Side-chain edits in an antibody Fv modelled against a glycosyltransferase 2-like protein

The target was a glycosyltransferase 2-like domain-containing protein from Acinetobacter baumannii, possibly a single domain of it.

Target sequence: MFSVLSSIYHKEQPEHFNTCMESIWDNQTLKPTEIVLIEDGPLTPELDQVIAQWQKKLGNVLRVTKLEKNVGTGKAKNIGLQECNYDIVSIVDTDDIYVPERFENRLNFYNKILKFLLLEDKFLNLLRILEIR

Starting Fv, numbered sequentially along each chain: VH: EVQLVESGGGLVQPGGSLRLSCAASGFTDSGRNSHWVRQAPGKGLEWVASIRPRLGVSSYADSVKGRFTISADTSKNTAYLQMNSLRAEDTAVYYCARKLDPEDAPLDQLRAFAYWGQGTLVTVSS VL: DIQMTQSPSSLSASVGDRVTITCRASQSINNYLAWYQQKPGKAPKLLIYSASNLLSGVPSRFSGSRSGTDFTLTISSLQPEDFATYYCQQDTIVPRTFGQGTKVEIK

Here is the predicted structure of the unmutated complex.
Amino acid sequence: MFSVLSSIYHKEQPEHFNTCMESIWDNQTLKPTEIVLIEDGPLTPELDQVIAQWQKKLGNVLRVTKLEKNVGTGKAKNIGLQECNYDIVSIVDTDDIYVPERFENRLNFYNKILKFLLLEDKFLNLLRILEIR
Amino acid sequence: EVQLVESGGGLVQPGGSLRLSCAASGFTDSGRNSHWVRQAPGKGLEWVASIRPRLGVSSYADSVKGRFTISADTSKNTAYLQMNSLRAEDTAVYYCARKLDPEDAPLDQLRAFAYWGQGTLVTVSS
Amino acid sequence: DIQMTQSPSSLSASVGDRVTITCRASQSINNYLAWYQQKPGKAPKLLIYSASNLLSGVPSRFSGSRSGTDFTLTISSLQPEDFATYYCQQDTIVPRTFGQGTKVEIK
């Protein structure tokens, strides 16, 4: 089980966001358990509409958290880490397109590292969030 | 049986310090988020601070930023609230709270505070 | 911060009455609203999440609904154990905020 975390602000293009969402959901061989989207300040009406369409499609999988003002992608993603329900977090940018096997391959690699570290016991505290692009 | 127990409350002078503890039991995951919510006498509820120990992130209400520090000891399944430079308006019952674990609940139940301790009273008075 | 305004601030009712409490958000919060019950000297207790979903173990006489930014908690037939203060809380805008509470008293 894993979270996808992203942030979006008012200058994002609705078409880029839509294409990114298709690439991280519809096209993935392994679907995320949840997608956490941080609205980094007020958005345009066009972005609000595209986000609402994805919320209708994904239901509780798409979890939106709003910030009252823009704080920047780094701070927005740090706030978003607290909103994720799972410790395995894949951070994505809304202007990127992701290959269909991205989450399956990245999670398989992460689970191999976790299984190895648990067998060694002395590396348990190395398992923190991995930023995967 | 899941349980949250706060301790460390008491009477303190303005400008003083206290350290609150929240001991959790019956939870299988000691690295989950912990939250502090306070209630001034006769008043409503106010979120104070949150920590996600495993990911190393914390957040604070503006009213306590710079004065309070939230921390956790995951080996003891215990969260702490260090309160410095206390003011009269910090007088309240302090509750610790937690959400449901992802393993124990559907995704849509995980946003609200399902577990609360009984609270510990902090009185800041001359 | 987003304002969550509850009404009424208090009400008096008899056992068996239908009780309605409202909570208005100052901004859109979708359906991301929870309702809590608090009895004197006790911690809050979660009743409803996501505006309308009852937590397991909560009596079916409790229900929640949403119309735009207006949210309603209804107790269809008030019982003696329901005399308490009720709080709404939004859980989508940072920082999370509570309503000021509605005290339900016995008439």
């Amino acid at each position: 089980m894993f979270s996808v975390l992203s942030s979006i602000y008012h200058k994002e293009q609705p078409e880029h966001f839509n294409t990114c969402m298709e690439s991280i959901w519809d096209n993935q061989t392994l679907k995320p358990t949840e997608i956490v989207l941080i609205e980094d300040g007020p958005l345009t009406p066009e972005l609000d509409q595209v986000i609402a369409q994805w919320q209708k499609k994904l239901g509780n999988v798409l979890r939106v958290t709003k910030l009252e003002k823009n704080v920047g992608t780094g701070k927005a993603k740090n706030i978003g880490l607290q909103e994720c329900n799972y410790d395995i977090v894949s951070i994505v940018d809304t202007d990127d397109i992701y290959v269909p096997e991205r989450f399956e391959n990245r999670l398989n690699f992460y689970n191999k590292i976790l299984k190895f570290l648990l067998l060694e016991d002395k590396f348990l505290n190395l398992l923190r969030i991995l930023e995967i692009r | 049986e899941v349980q949250l127990v706060e301790s460390g409350g008491g009477l303190v002078q303005p400008g003083g310090s206290l350290r609150l503890s929240c001991a959790a039991s019956g939870f299988t995951d000691s690295g989950r988020n912990s939250h502090w919510v306070r209630q001034a006498p006769g008043k409503g509820l106010e979120w104070v601070a949150s920590i996600r120990p495993r990911l190393g992130v914390s957040s604070y209400a503006d009213s306590v930023k710079g004065r309070f520090t939230i921390s956790a000891d995951t080996s003891k399944n215990t969260a702490y609230l260090q309160m410095n430079s206390l003011r009269a308006e910090d007088t309240a019952v302090y509750y610790c709270a937690r959400k449901l674990d992802p393993e124990d609940a559907p995704l849509d139940q995980l946003r609200a505070f399902a577990y609360w301790g009984q609270g510990t009273l902090v009185t800041v008075s001359s | 911060d987003i304002q969550m305004t509850q009404s009424p601030s208090s009400l008096s009712a008899s056992v068996g009455d239908r009780v309605t409490i409202t909570c208005r958000a100052s901004q859109s919060i979708n359906n991301y609203l929870a309702w809590y019950q608090q009895k004197p000297g006790k911690a809050p207790k979660l009743l409803i999440y996501s505006a309308s979903n009852l937590l397991s173990g909560v009596p079916s006489r409790f229900s929640g609904s949403r119309s735009g930014t207006d949210f309603t908690l209804t107790i269809s037939s008030l019982q003696p154990e329901d005399f308490a203060t009720y709080y709404c809380q939004q859980d989508t805008i940072v920082p999370r905020t509570f309503g000021q509470g509605t005290k339900v008293e016995i008439k």

All complexes were modelled, so the structures and binding outcomes are predictions rather than measurements.

1. The heavy-chain V57->L variant was predicted to outperform the starting design. In CDR-H2, valine had rested against target L81 and Q82, with a backbone hydrogen bond to Q82. Leucine kept the packing, though not clearly the bond, and extended to target N78. Heavy-chain L55 also met target I129. The longer side chain probably covered the target helix more fully, and this candidate became the running best.

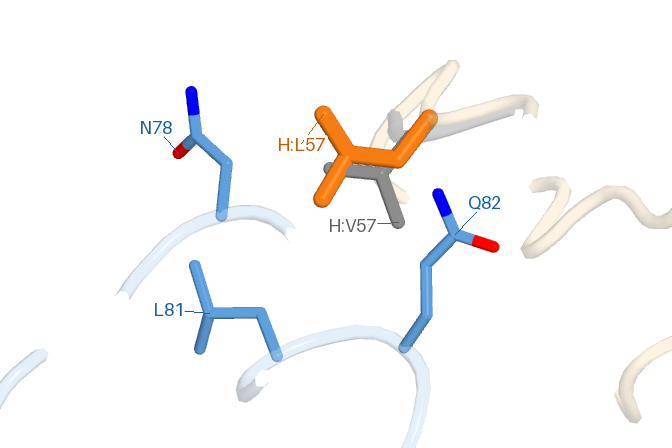
Heavy-chain V57->L beside target N78, L81 and Q82, with the old side chain gray, the new one orange and target residues blue, as in all close-ups. Only one of the repeated predictions is pictured each time, with dashes for its possible hydrogen bonds; the text follows the consensus of the predictions, so the two can differ.

2. Light-chain V94->L produced tighter predicted binding. This CDR-L3 position lay along a target strand, bonding backbone to backbone with K66 and packing against L67. Leucine preserved both contacts and added target T65, which suggested that there was room for a larger nonpolar group. Elsewhere, heavy-chain S50 gained a backbone hydrogen bond to target Q82, while heavy-chain L57 lost touch with target N78. The edit was carried forward.

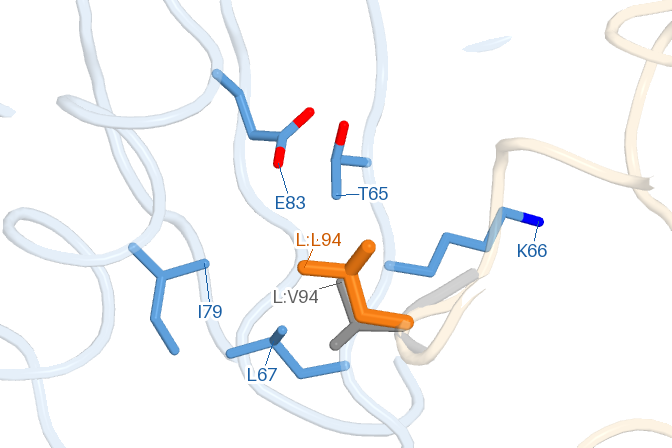
Light-chain V94->L with target T65, K66, L67, I79 and E83.

3. Weaker binding than the running best was computed for heavy-chain S50->K. The backbone hydrogen bond between this CDR-H2 serine and target Q82 gave way to bonds from lysine to both the backbone and side chain of Q82. However, the pose shifted, and heavy-chain N33, R52 and L57 each lost a contact with that glutamine. The long lysine seemed to gain its bonds at its neighbours' expense, and serine was retained.

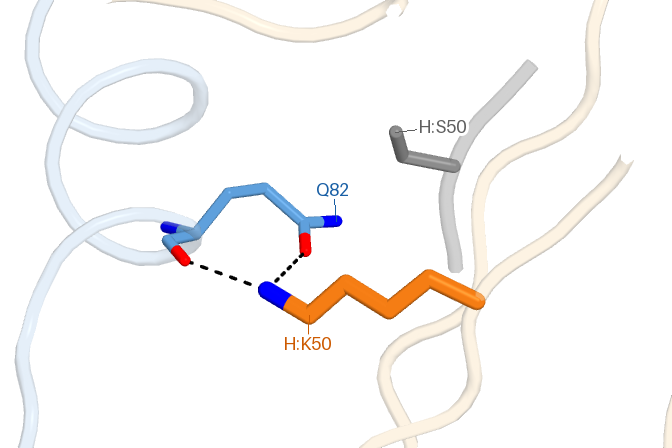
Heavy-chain S50->K next to target Q82.

4. With light-chain S28->G in the binder, affinity was expected to hold about steady. The CDR-L1 serine only grazed target K66, and glycine did the same. The side chain apparently contributed little at this edge of the interface, and the running best stood.

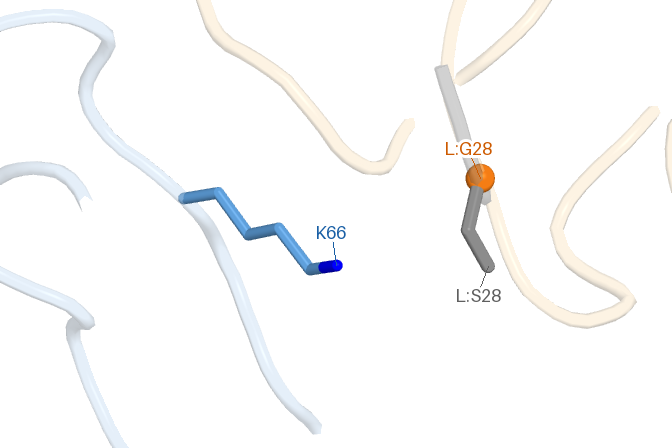
Light-chain S28->G near target K66.

5. The effect of heavy-chain L55->F + light-chain T92->S was to strengthen predicted binding. In CDR-H2, leucine had packed against target L81 and I129, and phenylalanine reached D87 and V89 as well. In CDR-L3, serine kept threonine's backbone pairing with target K66 but gave up its packing there. Heavy-chain L57 regained target N78, and light-chain Y32 formed a hydrogen bond to target Q55. An aromatic ring spanning a largely hydrophobic patch was a plausible source of the gain, although neither edit was tested alone. Both entered the running best.

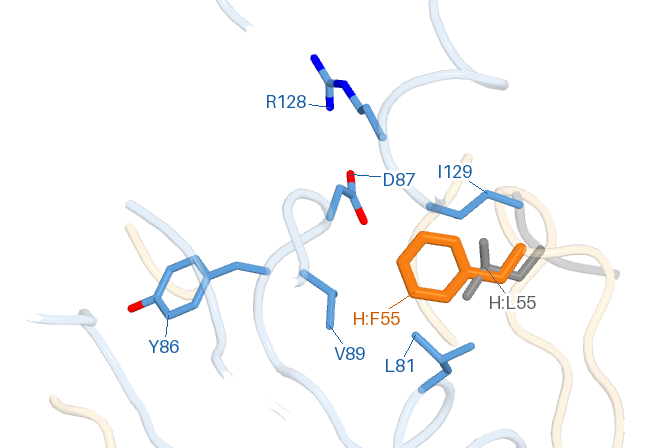
Heavy-chain L55->F among target L81, Y86, D87, V89, R128 and I129.

6. The light-chain S92->R variant roughly matched the running best in predicted binding. Arginine retained the backbone pairing with target K66 and added a salt bridge to target E39 and a hydrogen bond to the backbone of target V64. The cost of desolvating and ordering a long, charged side chain may have cancelled the benefit of these bonds. Serine stayed.

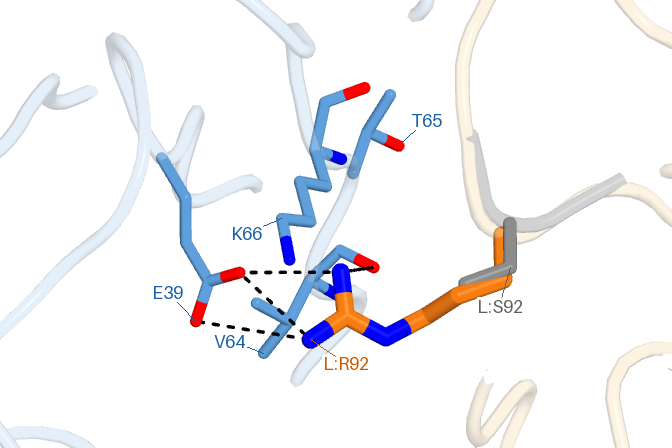
Light-chain S92->R with target E39, V64, T65 and K66.

7. Heavy-chain R54->Q + light-chain L94->E produced much weaker modelled binding. The CDR-H2 arginine had formed a salt bridge with target D87 and packed against D87 and R128, despite sharing the latter's charge. Glutamine offered only a hydrogen bond to D87. At light-chain 94, glutamate kept the contacts with target K66 and L67, but lost T65 and brought negative charge close to target E83. The lost ion pair and the new repulsion could each have been costly, and their shares could not be separated. Neither edit was kept.

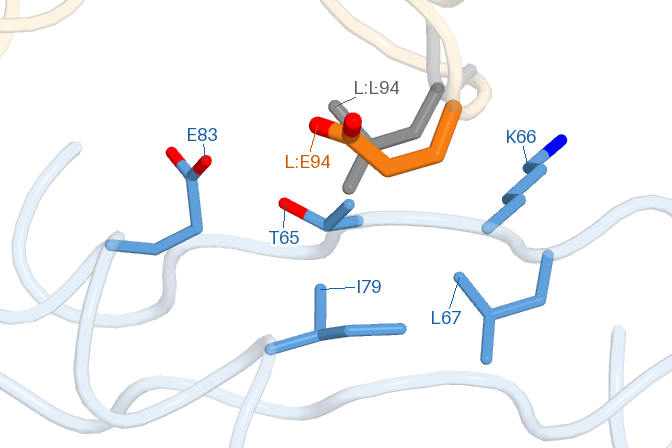
Light-chain L94->E with target T65, K66, L67, I79 and E83.

8. Far weaker binding was computed for heavy-chain R32->Q + light-chain R96->W. In the running best, R32 of CDR-H1 donated a hydrogen bond to the backbone of target N85, and R96 of CDR-L3 formed a salt bridge with target E83. The candidate could not be placed reliably on the target, so its new contacts were unknown. Losing these polar anchors, or accommodating a bulky indole, may have been responsible. Both arginines were retained.

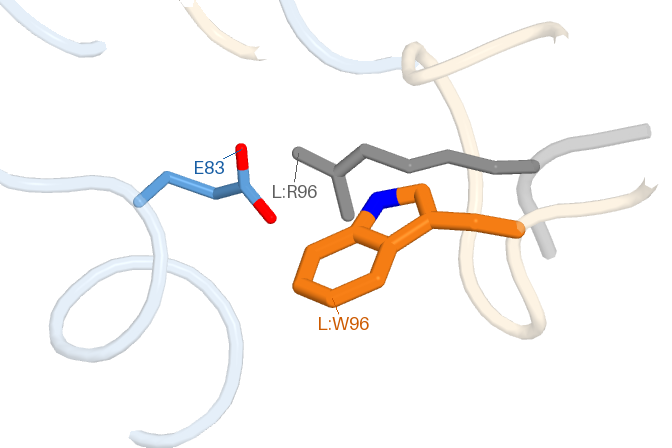
Light-chain R96->W and target E83.

9. If the binder carried light-chain R96->N, its affinity was expected to fall. Asparagine, shorter and uncharged, replaced the salt bridge to target E83 with no consistent contact at all. A new backbone hydrogen bond from heavy-chain F55 to target R128 did not compensate. This single edit pointed to the value of the ion pair, and it was discarded.

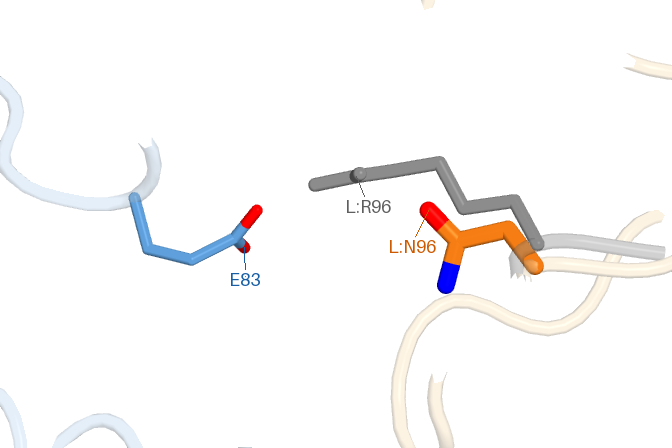
Light-chain R96->N and target E83.

10. Heavy-chain R52->T + light-chain S92->I weakened predicted binding. From CDR-H2, arginine had hydrogen-bonded to the backbone of target L81, C84 and Y86, packed against Q82 and formed a salt bridge with D87. Threonine reached only Q82, through packing and a hydrogen bond, and heavy-chain S59 lost its own bond to that residue. Isoleucine at light-chain 92 kept the backbone pairing and added packing against target V64 and K66. The loss of the arginine network was the likelier cause, though it was not isolated. The running best was unchanged.

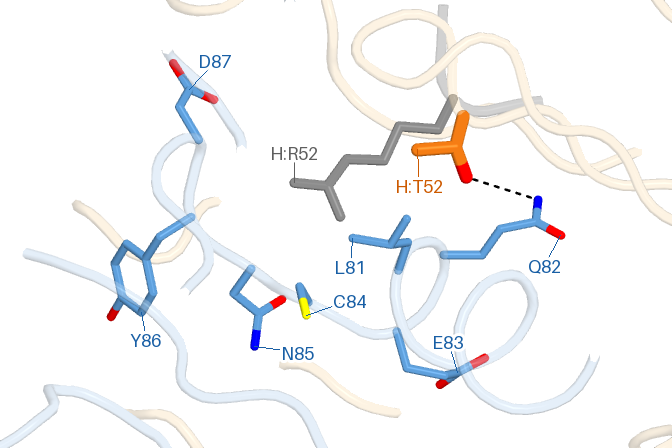
Heavy-chain R52->T with target residues L81 through D87.

11. The heavy-chain S58->D + light-chain L94->F variant paralleled the running best in predicted binding. In CDR-H2, a marginal contact with target Q82 became a backbone hydrogen bond. Phenylalanine at light-chain 94 kept target K66 and L67 while exchanging T65 for I79. The site appeared to accept another large hydrophobic residue, although opposing effects of the two edits could not be excluded. Neither was adopted.

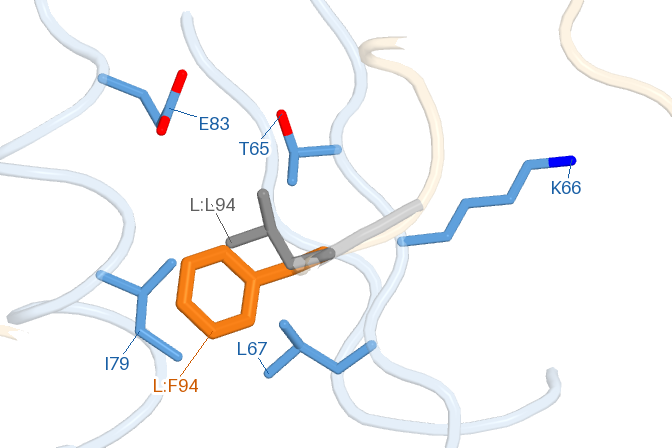
Light-chain L94->F with target T65, K66, L67, I79 and E83.

12. Light-chain R96->P gave weaker predicted binding. The salt bridge to target E83 disappeared, and proline made no lasting contact in its place, although heavy-chain R111 gained a hydrogen bond to target T65. Proline might also have constrained CDR-L3, but the missing charge was the explanation it shared with asparagine. Arginine remained.

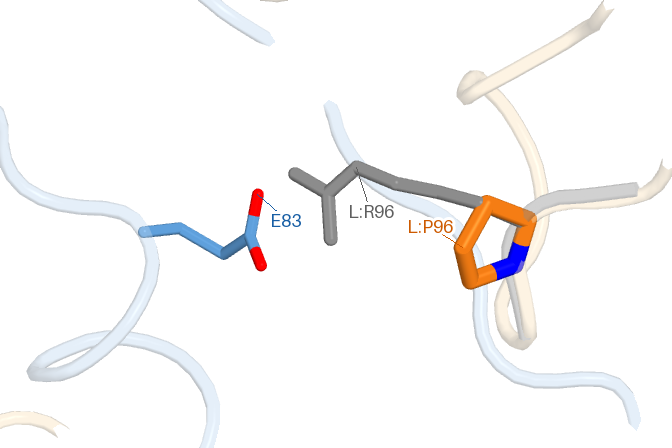
Light-chain R96->P and target E83.

13. Reduced binding was computed for heavy-chain L57->F. Phenylalanine lay against target N78, L81 and Q82 just as leucine had, so the contacts did not explain the decline. Since leucine had also surpassed valine, this helical surface may have suited an aliphatic side chain of intermediate size better than a rigid ring. Leucine was kept.

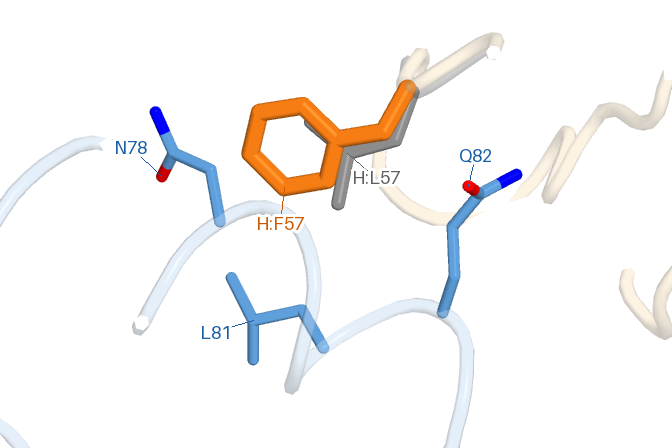
Heavy-chain L57->F beside target N78, L81 and Q82.

14. With heavy-chain D108->P + light-chain Y32->F, affinity was expected to drop. Proline in CDR-H3 packed against target N60, as aspartate had. In CDR-L1, removing the tyrosine hydroxyl removed the hydrogen bond to target Q55, leaving the ring only brushing Q55 and V64. Heavy-chain K99 also came near the similarly charged target R63. The lost bond, the repulsion or a stiffer loop could have contributed, and both edits were set aside.

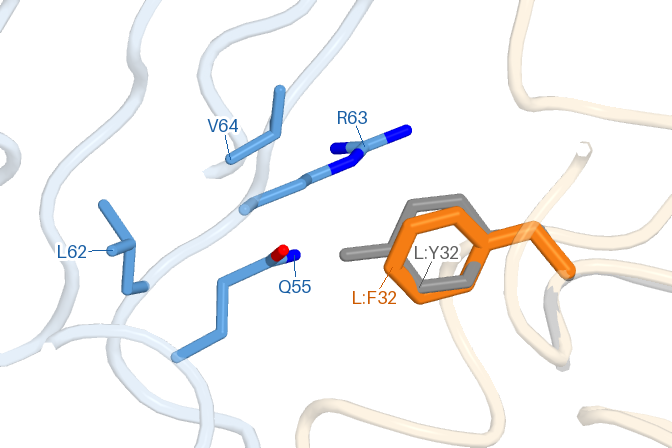
Light-chain Y32->F with target Q55, L62, R63 and V64.

15. Heavy-chain N33->T + heavy-chain R52->V greatly weakened predicted binding. The CDR-H1 asparagine had hydrogen-bonded to the backbone of target Q82, which threonine scarcely reached. Valine at 52 still packed against Q82 but could supply neither arginine's hydrogen bonds to the target backbone nor its salt bridge to D87. The decline exceeded that of candidate 10, perhaps because neighbouring polar contacts were removed together, although the individual effects were unresolved. The running best stood.

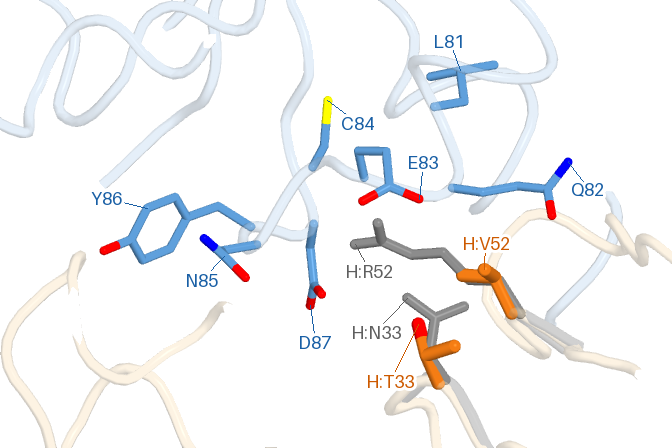
Heavy-chain N33->T + heavy-chain R52->V with target residues L81 through D87.

16. The light-chain R96->Y variant was predicted to fall far short of the running best. Tyrosine packed against target E83 and hydrogen-bonded to it, but could not replace the salt bridge. CDR-L1 gained contacts with target V64 and K66, whereas heavy-chain R32, N33 and R52 lost contacts with target N85 or Q82. The ring may have disturbed the seating of the heavy chain, which would explain a larger penalty than with asparagine or proline. The edit was not kept.

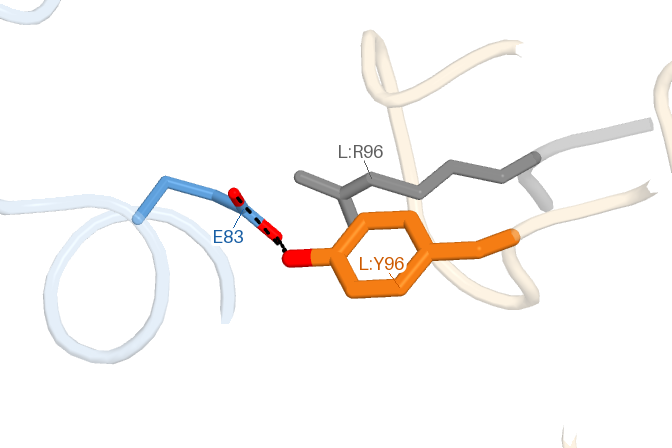
Light-chain R96->Y and target E83.

The best design overall was candidate 5, which carried heavy-chain L55->F + V57->L and light-chain T92->S + V94->L. It was predicted to bind far better than the starting Fv, with a confidently modelled interface.

Final sequence: VH: EVQLVESGGGLVQPGGSLRLSCAASGFTDSGRNSHWVRQAPGKGLEWVASIRPRFGLSSYADSVKGRFTISADTSKNTAYLQMNSLRAEDTAVYYCARKLDPEDAPLDQLRAFAYWGQGTLVTVSS VL: DIQMTQSPSSLSASVGDRVTITCRASQSINNYLAWYQQKPGKAPKLLIYSASNLLSGVPSRFSGSRSGTDFTLTISSLQPEDFATYYCQQDSILPRTFGQGTKVEIK

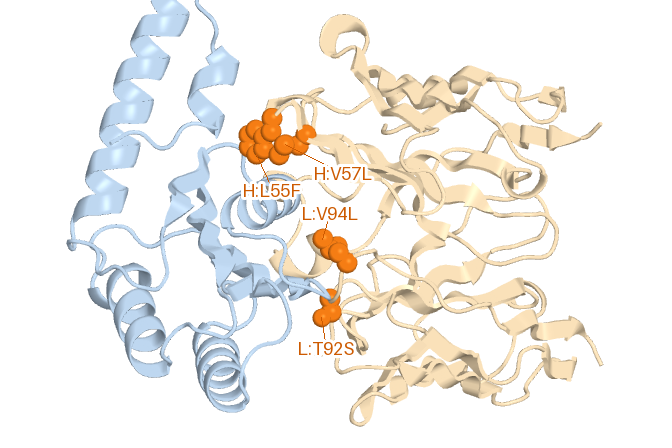
The final complex, with the target pale blue, the binder pale orange and side chains that differ from the start shown as orange spheres.

The predictions favored a binder that held the target's L81–D87 segment with polar anchors and packed hydrophobic residues around them. The clearest requirement was arginine at light-chain 96, opposite target E83. Arginine at heavy-chain 52 also appeared central, engaging target D87 and the nearby backbone. Heavy-chain R32, N33 and R54 and light-chain Y32 seemed worth preserving, though, like R52, they were changed only in paired edits.

For packing, the models preferred leucine at heavy-chain 57 against target N78, L81 and Q82, and probably phenylalanine at heavy-chain 55 against target L81, V89 and I129. Light-chain 94 was best served by leucine, or possibly phenylalanine, beside target L67, with the CDR-L3 backbone paired to target K66. Light-chain 28 and 92 tolerated the single edits tried there without gain.

The predictions argued against uncharged replacements for the anchoring arginines, especially an aromatic ring at light-chain 96, and against lysine at heavy-chain 50, phenylalanine at heavy-chain 57 and, less certainly, an acidic residue at light-chain 94. Added contacts were of no predicted benefit when they came at the expense of the network around target Q82.